Scientist: A lone glutamate stands out among the largely hydrophobic strand residues of this site, on an outer membrane beta-barrel domain protein from Gammaproteobacteria.

The target sequence is: MKNKTVKLTVCLLTFLAPIAQASDEVKHIPGFFIGTTHFDSETEFTFGVEYEYKFTQDWGAGVVFERTNDAHHGDGTAVALASLYYHPTKSIRLGVGYGEERIGGSHPHNEDLYRISSAYDFHIGDFGIAPTIAVDFIDDEEAIVVGLAITRPF

The starting design, a 90-residue minibinder, is: QEEEEEKKEEKFRKVLALLVELVKQFNEAAKENPDENPGVIFLKYEAEFILKVAELMPPENAEILKQFAQFLLALAEAIEEQEEQEQQQQ

Structure prediction before any mutation:
């Protein structure tokens, strides 16, 4: 756990260092997510916030925080992860992320989470609306998260 | 149980390998087709990648992934149709 966390932190810091020096095309992309998580034959409502910093036109790094309510007897789950993003075009975003899923209830606990995500961003004025799908690998199982991200790049 | 954990860790590694293959396929196709819209090229290969990922998933998860791949393909076709209309109007 500690070694994986340190490696991820070092990777993010390495990618961010050139940005601090100069970039005319650097963007901040905060956003909200609303959708569903499909897990163990159940579908539950998911919402969250996210933030990406594009340190080049093609690459960014960010964080995602999500909440899925009423999973299995109303315990609910929360996800927190960091992601590396690749943008082959201005509209397409692929991500590979790592973080944790926290399962609430009477006996709360954490699980490691790996995410692979895909989104297509429709640029509408100052906003983006992005159909998004992610595959979450959590311990021994997989979940599908699907929905819309609403972003405001600046 | 150890075999099941190895299979699931192998599944994530397989998906990462498919993602790397997607990027390689895109780069080759974009070089071979410099007159084509690179976004359209990428969407088609990305949809194929998602369909391959769906093959590794339980049926319910696979169906959701297949629907998203179909959305990407429909988007690619829509972009191509718009470009063909613009070229014909020149």
């Amino acid at each position: 756990m500690k070694n994986k966390t340190v490696k991820l932190t070092v990777c993010l810091l390495t990618f961010l260092a050139p940005i601090a020096q100069a970039s005319d095309e650097v963007k901040h992309i905060p956003g909200f997510f609303i959708g569903t998580t499909h897990f163990d034959s159940e579908t539950e409502f998911t919402f969250g916030v996210e933030y990406e910093y594009k340190f080049t036109q093609d690459w960014g790094a960010g964080v995602v925080f999500e909440r899925t309510n009423d999973a299995h007897h109303g315990d609910g789950t929360a996800v927190a992860l960091a992601s590396l993003y690749y943008h082959p075009t201005k509209s397409i975003r692929l991500g590979v992320g790592y973080g944790e899923e926290r399962i609430g209830g009477s006996h709360p606990h954490n699980e490691d989470l790996y995410r692979i995500s895909s989104a297509y961003d429709f640029h509408i004025g100052d906003f983006g609306i992005a159909p998004t799908i992610a595959v979450d690998f959590i311990d021994d199982e997989e979940a599908i998260v699907v929905g819309l991200a609403i972003t405001r790049p600046f | 149980q150890e075999e099941e954990e190895e299979k699931k860790e192998e599944k994530f590694r397989k998906v990462l390998a498919l993602l790397v293959e997607l990027v390689k396929q895109f780069n080759e196709a974009a070089k071979e087709n410099p007159d084509e819209n690179p976004g359209v090229i990428f969407l088609k290969y990305e949809a194929e990648f998602i369909l391959k990922v769906a093959e590794l998933m339980p049926p319910e998860n696979a169906e959701i992934l297949k629907q998203f791949a179909q959305f990407l393909l429909a988007l690619a076709e829509a972009i191509e149709e718009q470009e063909e209309q613009e070229q014909q109007q020149q």

Colleague: That glutamate is the target's Glu142, and the binder meets the strands around it with three helices. All structures and binding effects here are computed, not measured. Every change is to the binder, and each variant is compared with the baseline, the best design so far.

Scientist: Asn61, on helix 3, rests against the target's Ile144. What is the net effect of Asn61→Leu on binding?

Colleague: A predicted gain, so it enters the baseline. Leucine keeps Ile144 and also reaches the target's His38 and Glu142. A nonpolar side chain probably fills this space better than an amide, which is costly to strip of water.

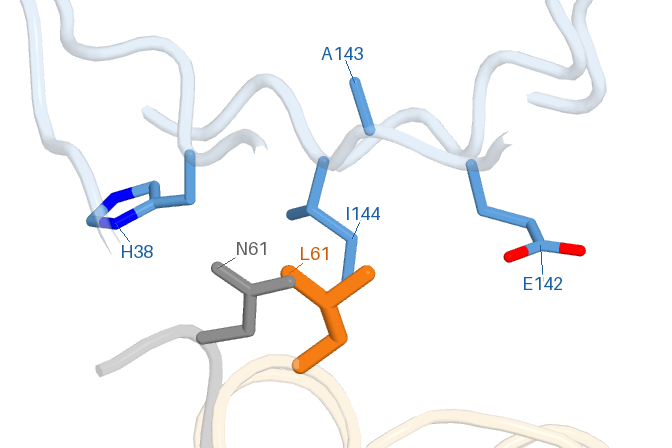
Asn61→Leu near target His38, Glu142 and Ile144, with the old side chain gray, the new one orange and target residues blue. Only one of the repeated predictions is pictured each time, with dashes for its possible hydrogen bonds; the discussion ignores those that don't recur across predictions.

Scientist: Phe68, on the same helix, lies over the target's Pro131, Thr132 and Ile133. What's Phe68→Ser likely to do?

Colleague: Likely nothing, and the baseline stands. Serine only grazes target Ile133 and Val146. Other contacts rearrange, with binder Leu19 and Phe26 picking up target Leu94 and Thr89, which may offset losing the ring.

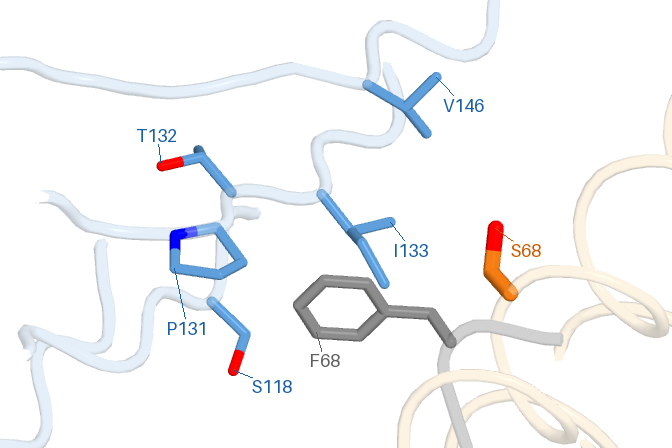
Phe68→Ser beside target Pro131, Thr132, Ile133 and Val146.

Scientist: Lys11, on helix 1, forms a salt bridge with the target's Glu142. Is Lys11→Glu expected to enhance or reduce affinity?

Colleague: It is expected to reduce it, so lysine stays. Two negative charges now sit close together, presumably turning attraction into repulsion.

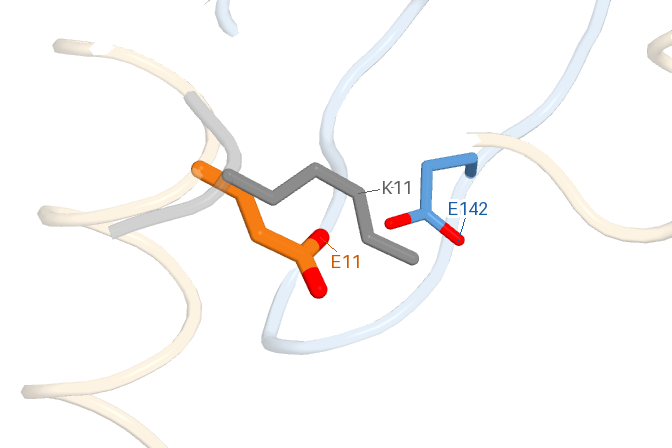
Lys11→Glu beside target Glu142.

Scientist: Back to Phe68, over the target's Pro131 to Ile133. Does Phe68→Leu strengthen or weaken the complex?

Colleague: It weakens it greatly in the prediction and is dropped. Leucine touches only target Ile133, the binder shifts, and its Leu43 loses target Ile92 and Tyr120. Since serine is tolerated, the missing ring cannot be the whole explanation. Leucine's branched shape may fit poorly here.

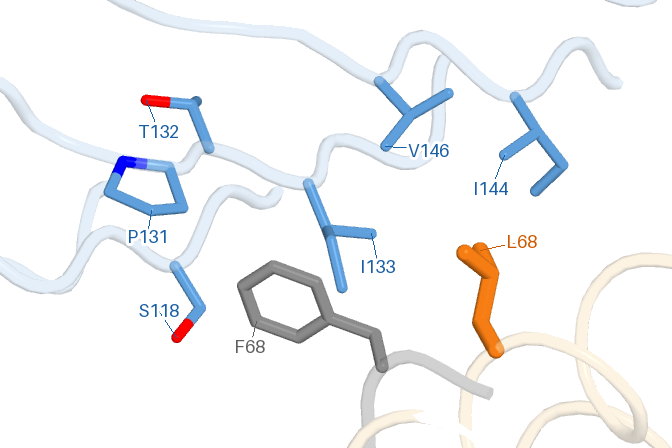
Phe68→Leu near target Pro131, Thr132, Ile133 and Val146.

Scientist: Leu61 touches the target's His38, Glu142 and Ile144. What is the net effect of Leu61→Ala?

Colleague: A predicted loss, so leucine remains. Alanine reaches only Ile144. Together with the asparagine result, this suggests the position needs size as well as nonpolar character.

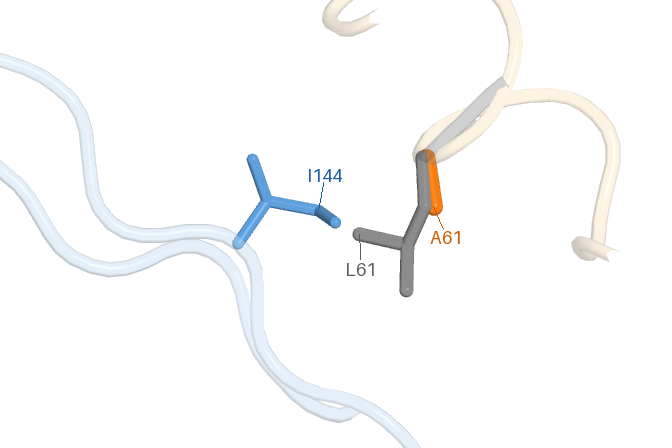
Leu61→Ala beside target Ile144, with the old binder laid onto the new pose.

Scientist: What's Phe68→Tyr likely to do to binding, given that ring's place on the target's Pro131, Thr132 and Ile133?

Colleague: Likely enhance it, and it joins Leu61 in the baseline. Tyrosine lies against target Ile133 and Val146, plausibly keeping a flat packing surface while offering a hydroxyl to polar groups nearby. Binder Leu19 and Phe26 gain contacts too, but they do so with serine and leucine as well, so that alone cannot explain the result.

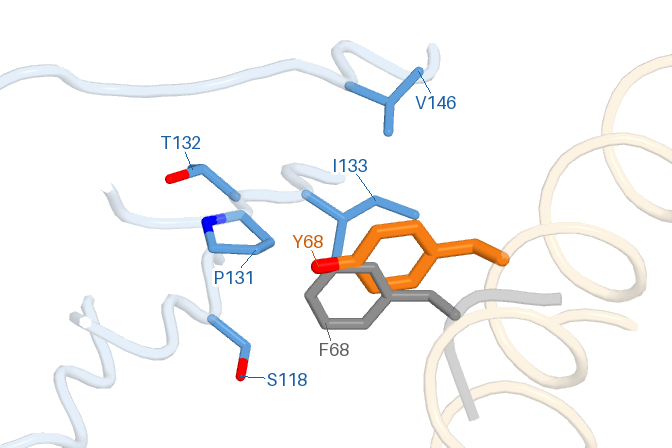
Phe68→Tyr near target Pro131, Thr132, Ile133 and Val146.

Scientist: Phe42, on helix 2, covers the target's Ile92 and Leu94. Is Phe42→Lys expected to raise or lower affinity?

Colleague: It is expected to do neither, and phenylalanine stays. Lysine leans on target Pro88 and hydrogen-bonds to its backbone, while binder Phe26 and Leu43 take over Leu94 and Ile92. Those replacements probably make up for the ring.

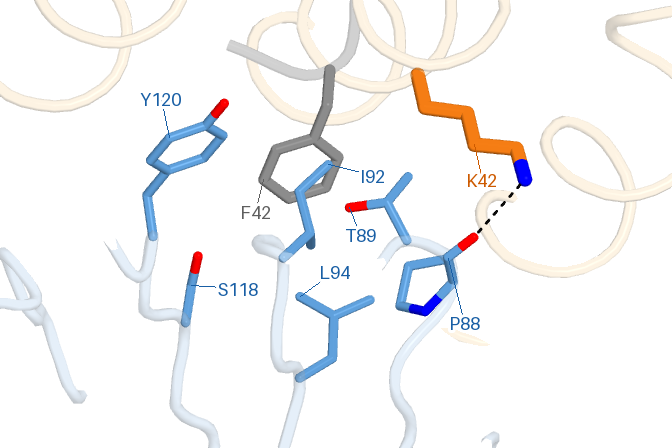
Phe42→Lys among target Pro88, Thr89, Ile92 and Leu94.

Scientist: Ile64, on helix 3, meets the target's His38. Does Ile64→Val strengthen or weaken the complex?

Colleague: Neither, by prediction, so the baseline is unchanged. Valine keeps His38 and also touches target Ile144. Isoleucine's extra carbon seems dispensable.

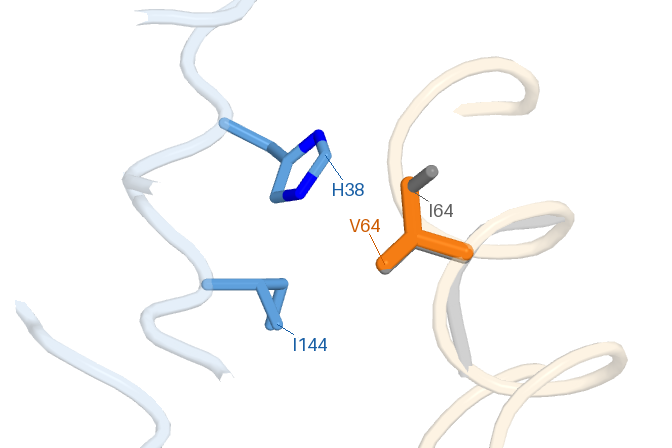
Ile64→Val beside target His38 and Ile144.

Scientist: Glu46, on helix 2, hydrogen-bonds to the target's Ser118. What is the net effect of Glu46→Tyr?

Colleague: A large predicted loss, and glutamate is retained. Tyrosine still hydrogen-bonds to Ser118 and presses against it, so the contacts don't explain the drop. The rigid ring may be too bulky, or the negative charge may matter.

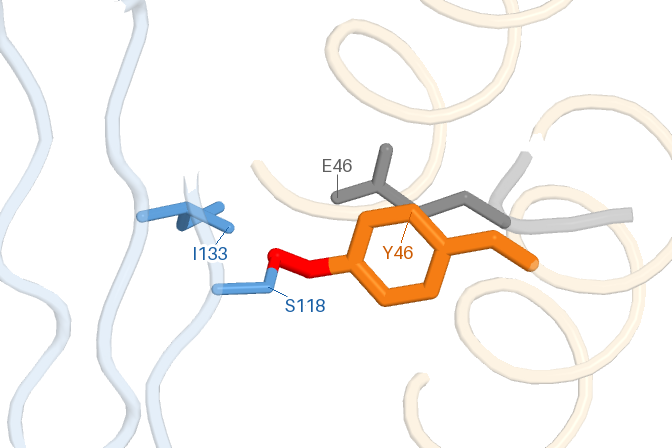
Glu46→Tyr near target Ser118 and Ile133.

Scientist: Besides its salt bridge to Glu142, Lys11 lies along the target's Phe137. What's Lys11→Ile likely to do to binding?

Colleague: Likely diminish it, so lysine stays again. Isoleucine hardly reaches either residue and cannot pair with the acid. Since a neutral replacement also loses, lysine seems to contribute through its charge and reach, beyond simply avoiding repulsion.

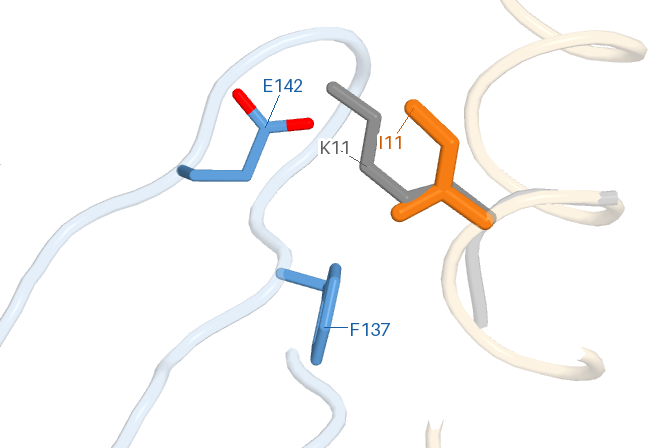
Lys11→Ile near target Phe137 and Glu142, with the old binder laid onto the new pose.

Scientist: Ile64 still sits against the target's His38. Is Ile64→Thr expected to enhance or reduce affinity?

Colleague: No real difference is expected, and isoleucine stays. Threonine keeps the contact and adds a hydrogen bond to His38, while binder Tyr68 gains one to the backbone of target Thr132. New hydrogen bonds need not pay, perhaps because they replace bonds to water.

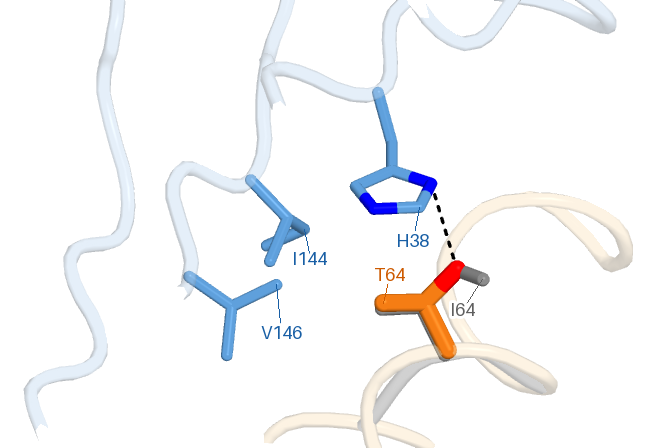
Ile64→Thr near target His38, Ile144 and Val146.

Scientist: Its neighbor Leu65 rests on the target's Ile144. Does Leu65→Ile strengthen or weaken the complex?

Colleague: The prediction is a weaker complex, so it is set aside. Isoleucine still touches Ile144, but helix 1 loses contacts with target Ile116, Leu94 and Thr89, despite gains elsewhere. Branching next to the backbone may alter how the helices sit.

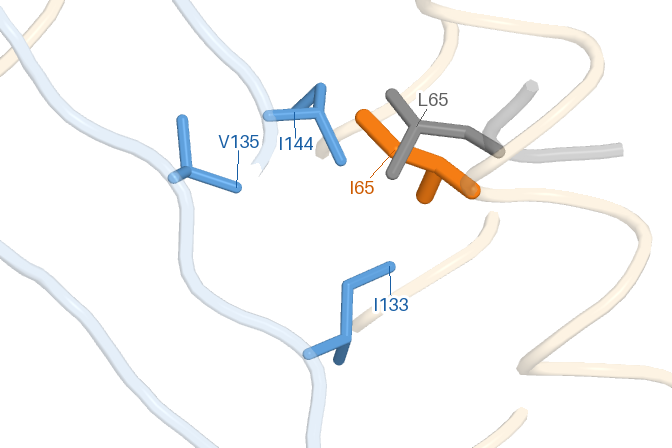
Leu65→Ile near target Ile133, Val135 and Ile144.

Scientist: Leu16, on helix 1, touches the target's Ile116. What is the net effect of Leu16→Ile?

Colleague: A predicted loss, leaving leucine in place. Isoleucine keeps Ile116 and adds target Val96, so the contacts offer no explanation. Its lower preference for helices is one possibility.

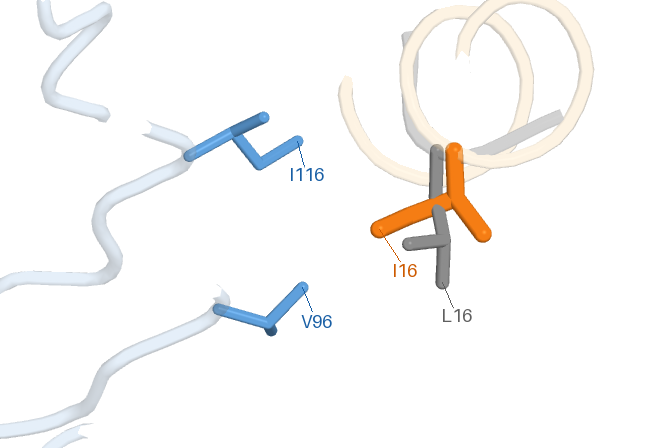
Leu16→Ile beside target Val96 and Ile116.

Scientist: Return to Phe42, on the target's Ile92 and Leu94. What's Phe42→Ala likely to do to binding?

Colleague: Likely diminish it, and the ring is kept. Alanine only brushes target Thr89 and Ile92. Since lysine is tolerated, the position seems to need a side chain long enough to engage the target, though not necessarily an aromatic one.

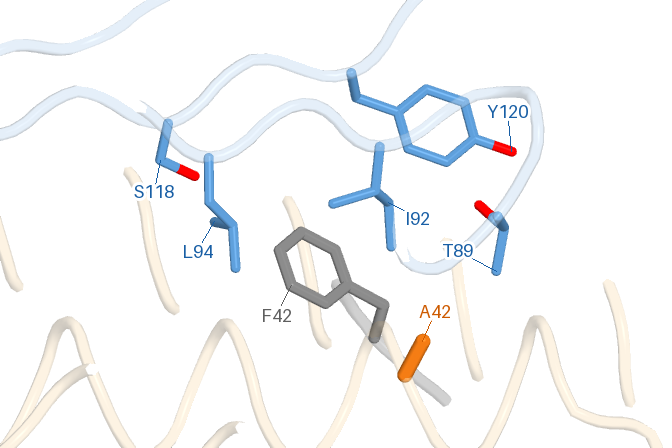
Phe42→Ala near target Thr89, Ile92 and Leu94.

Scientist: With Leu65 lying on the target's Ile144, is Leu65→Arg expected to raise or lower affinity?

Colleague: It is expected to lower it sharply, so leucine remains. Arginine still touches Ile144, but binder Val23, Phe26 and Phe42 lose target Tyr86, Pro88 and Leu94. A long, charged side chain probably fits badly in these hydrophobic surroundings, where even isoleucine's shape seems unwelcome.

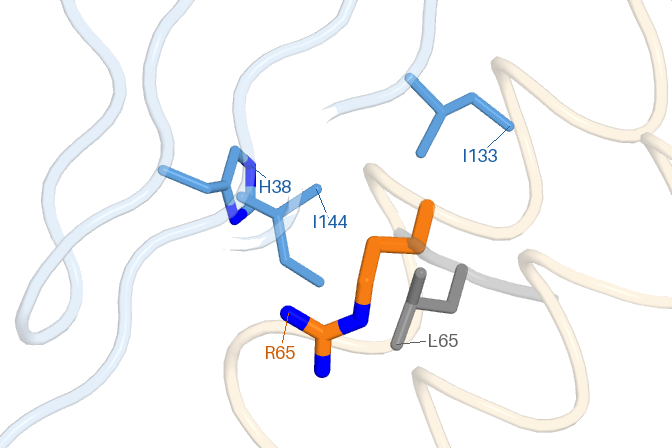
Leu65→Arg near target His38, Ile133 and Ile144.

Scientist: Leu43, on helix 2, contacts the target's Tyr120. Does Leu43→Phe strengthen or weaken the complex?

Colleague: It is predicted to strengthen it and is carried forward. Phenylalanine keeps Tyr120 and extends to target Phe122, while binder Leu22 gains target Leu94. The larger ring probably covers this aromatic patch more fully.

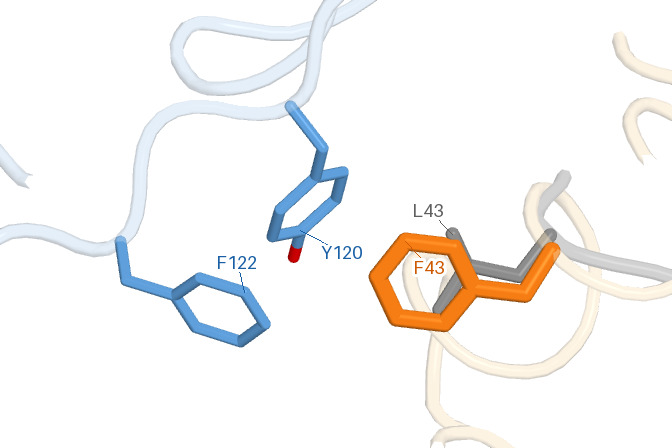
Leu43→Phe beside target Tyr120 and Phe122.

Scientist: Which design comes out best overall?

Colleague: The one with Leu43→Phe + Asn61→Leu + Phe68→Tyr. It is predicted to bind far better than the starting design, with a confidently modelled interface in which its Tyr68 also hydrogen-bonds to the backbone of target Thr132.

Its sequence is: QEEEEEKKEEKFRKVLALLVELVKQFNEAAKENPDENPGVIFFKYEAEFILKVAELMPPELAEILKQYAQFLLALAEAIEEQEEQEQQQQ

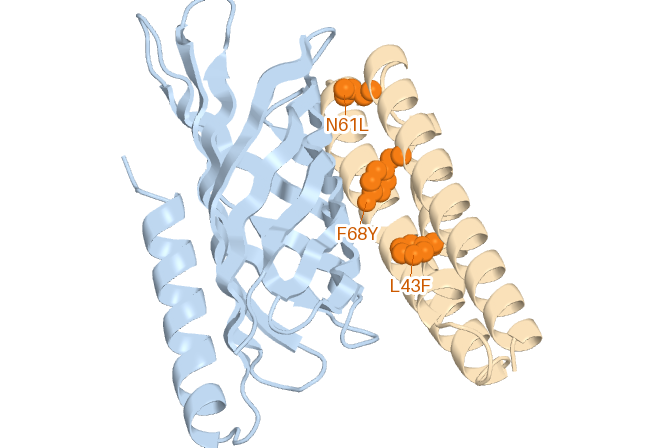
The final complex, with the target pale blue, the binder pale orange and side chains that differ from the start as orange spheres.

Scientist: So what does this target want from a binder?

Colleague: The predictions favor broad hydrophobic coverage of its strands, with a few well-placed polar partners. On helix 1, they favor a long, positive side chain at position 11 for target Glu142, and leucine over isoleucine at 16. Binder Phe12, Val15, Leu19 and Phe26 also cover hydrophobic target residues, though no variant tests them.

On helix 2, they favor an aromatic ring at 43 against target Tyr120 and Phe122, glutamate at 46 facing Ser118, and a sizeable side chain at 42. On helix 3, they favor leucines at 61 and 65 around target Ile144, and tyrosine at 68 over Ile133 and Val146. Position 64 accepts isoleucine, valine or threonine.

They disfavor an acid or isoleucine at 11, alanine at 42 or 61, and isoleucine at 65. The largest predicted penalties, and so the changes most worth avoiding, are tyrosine at 46, arginine at 65 and leucine at 68.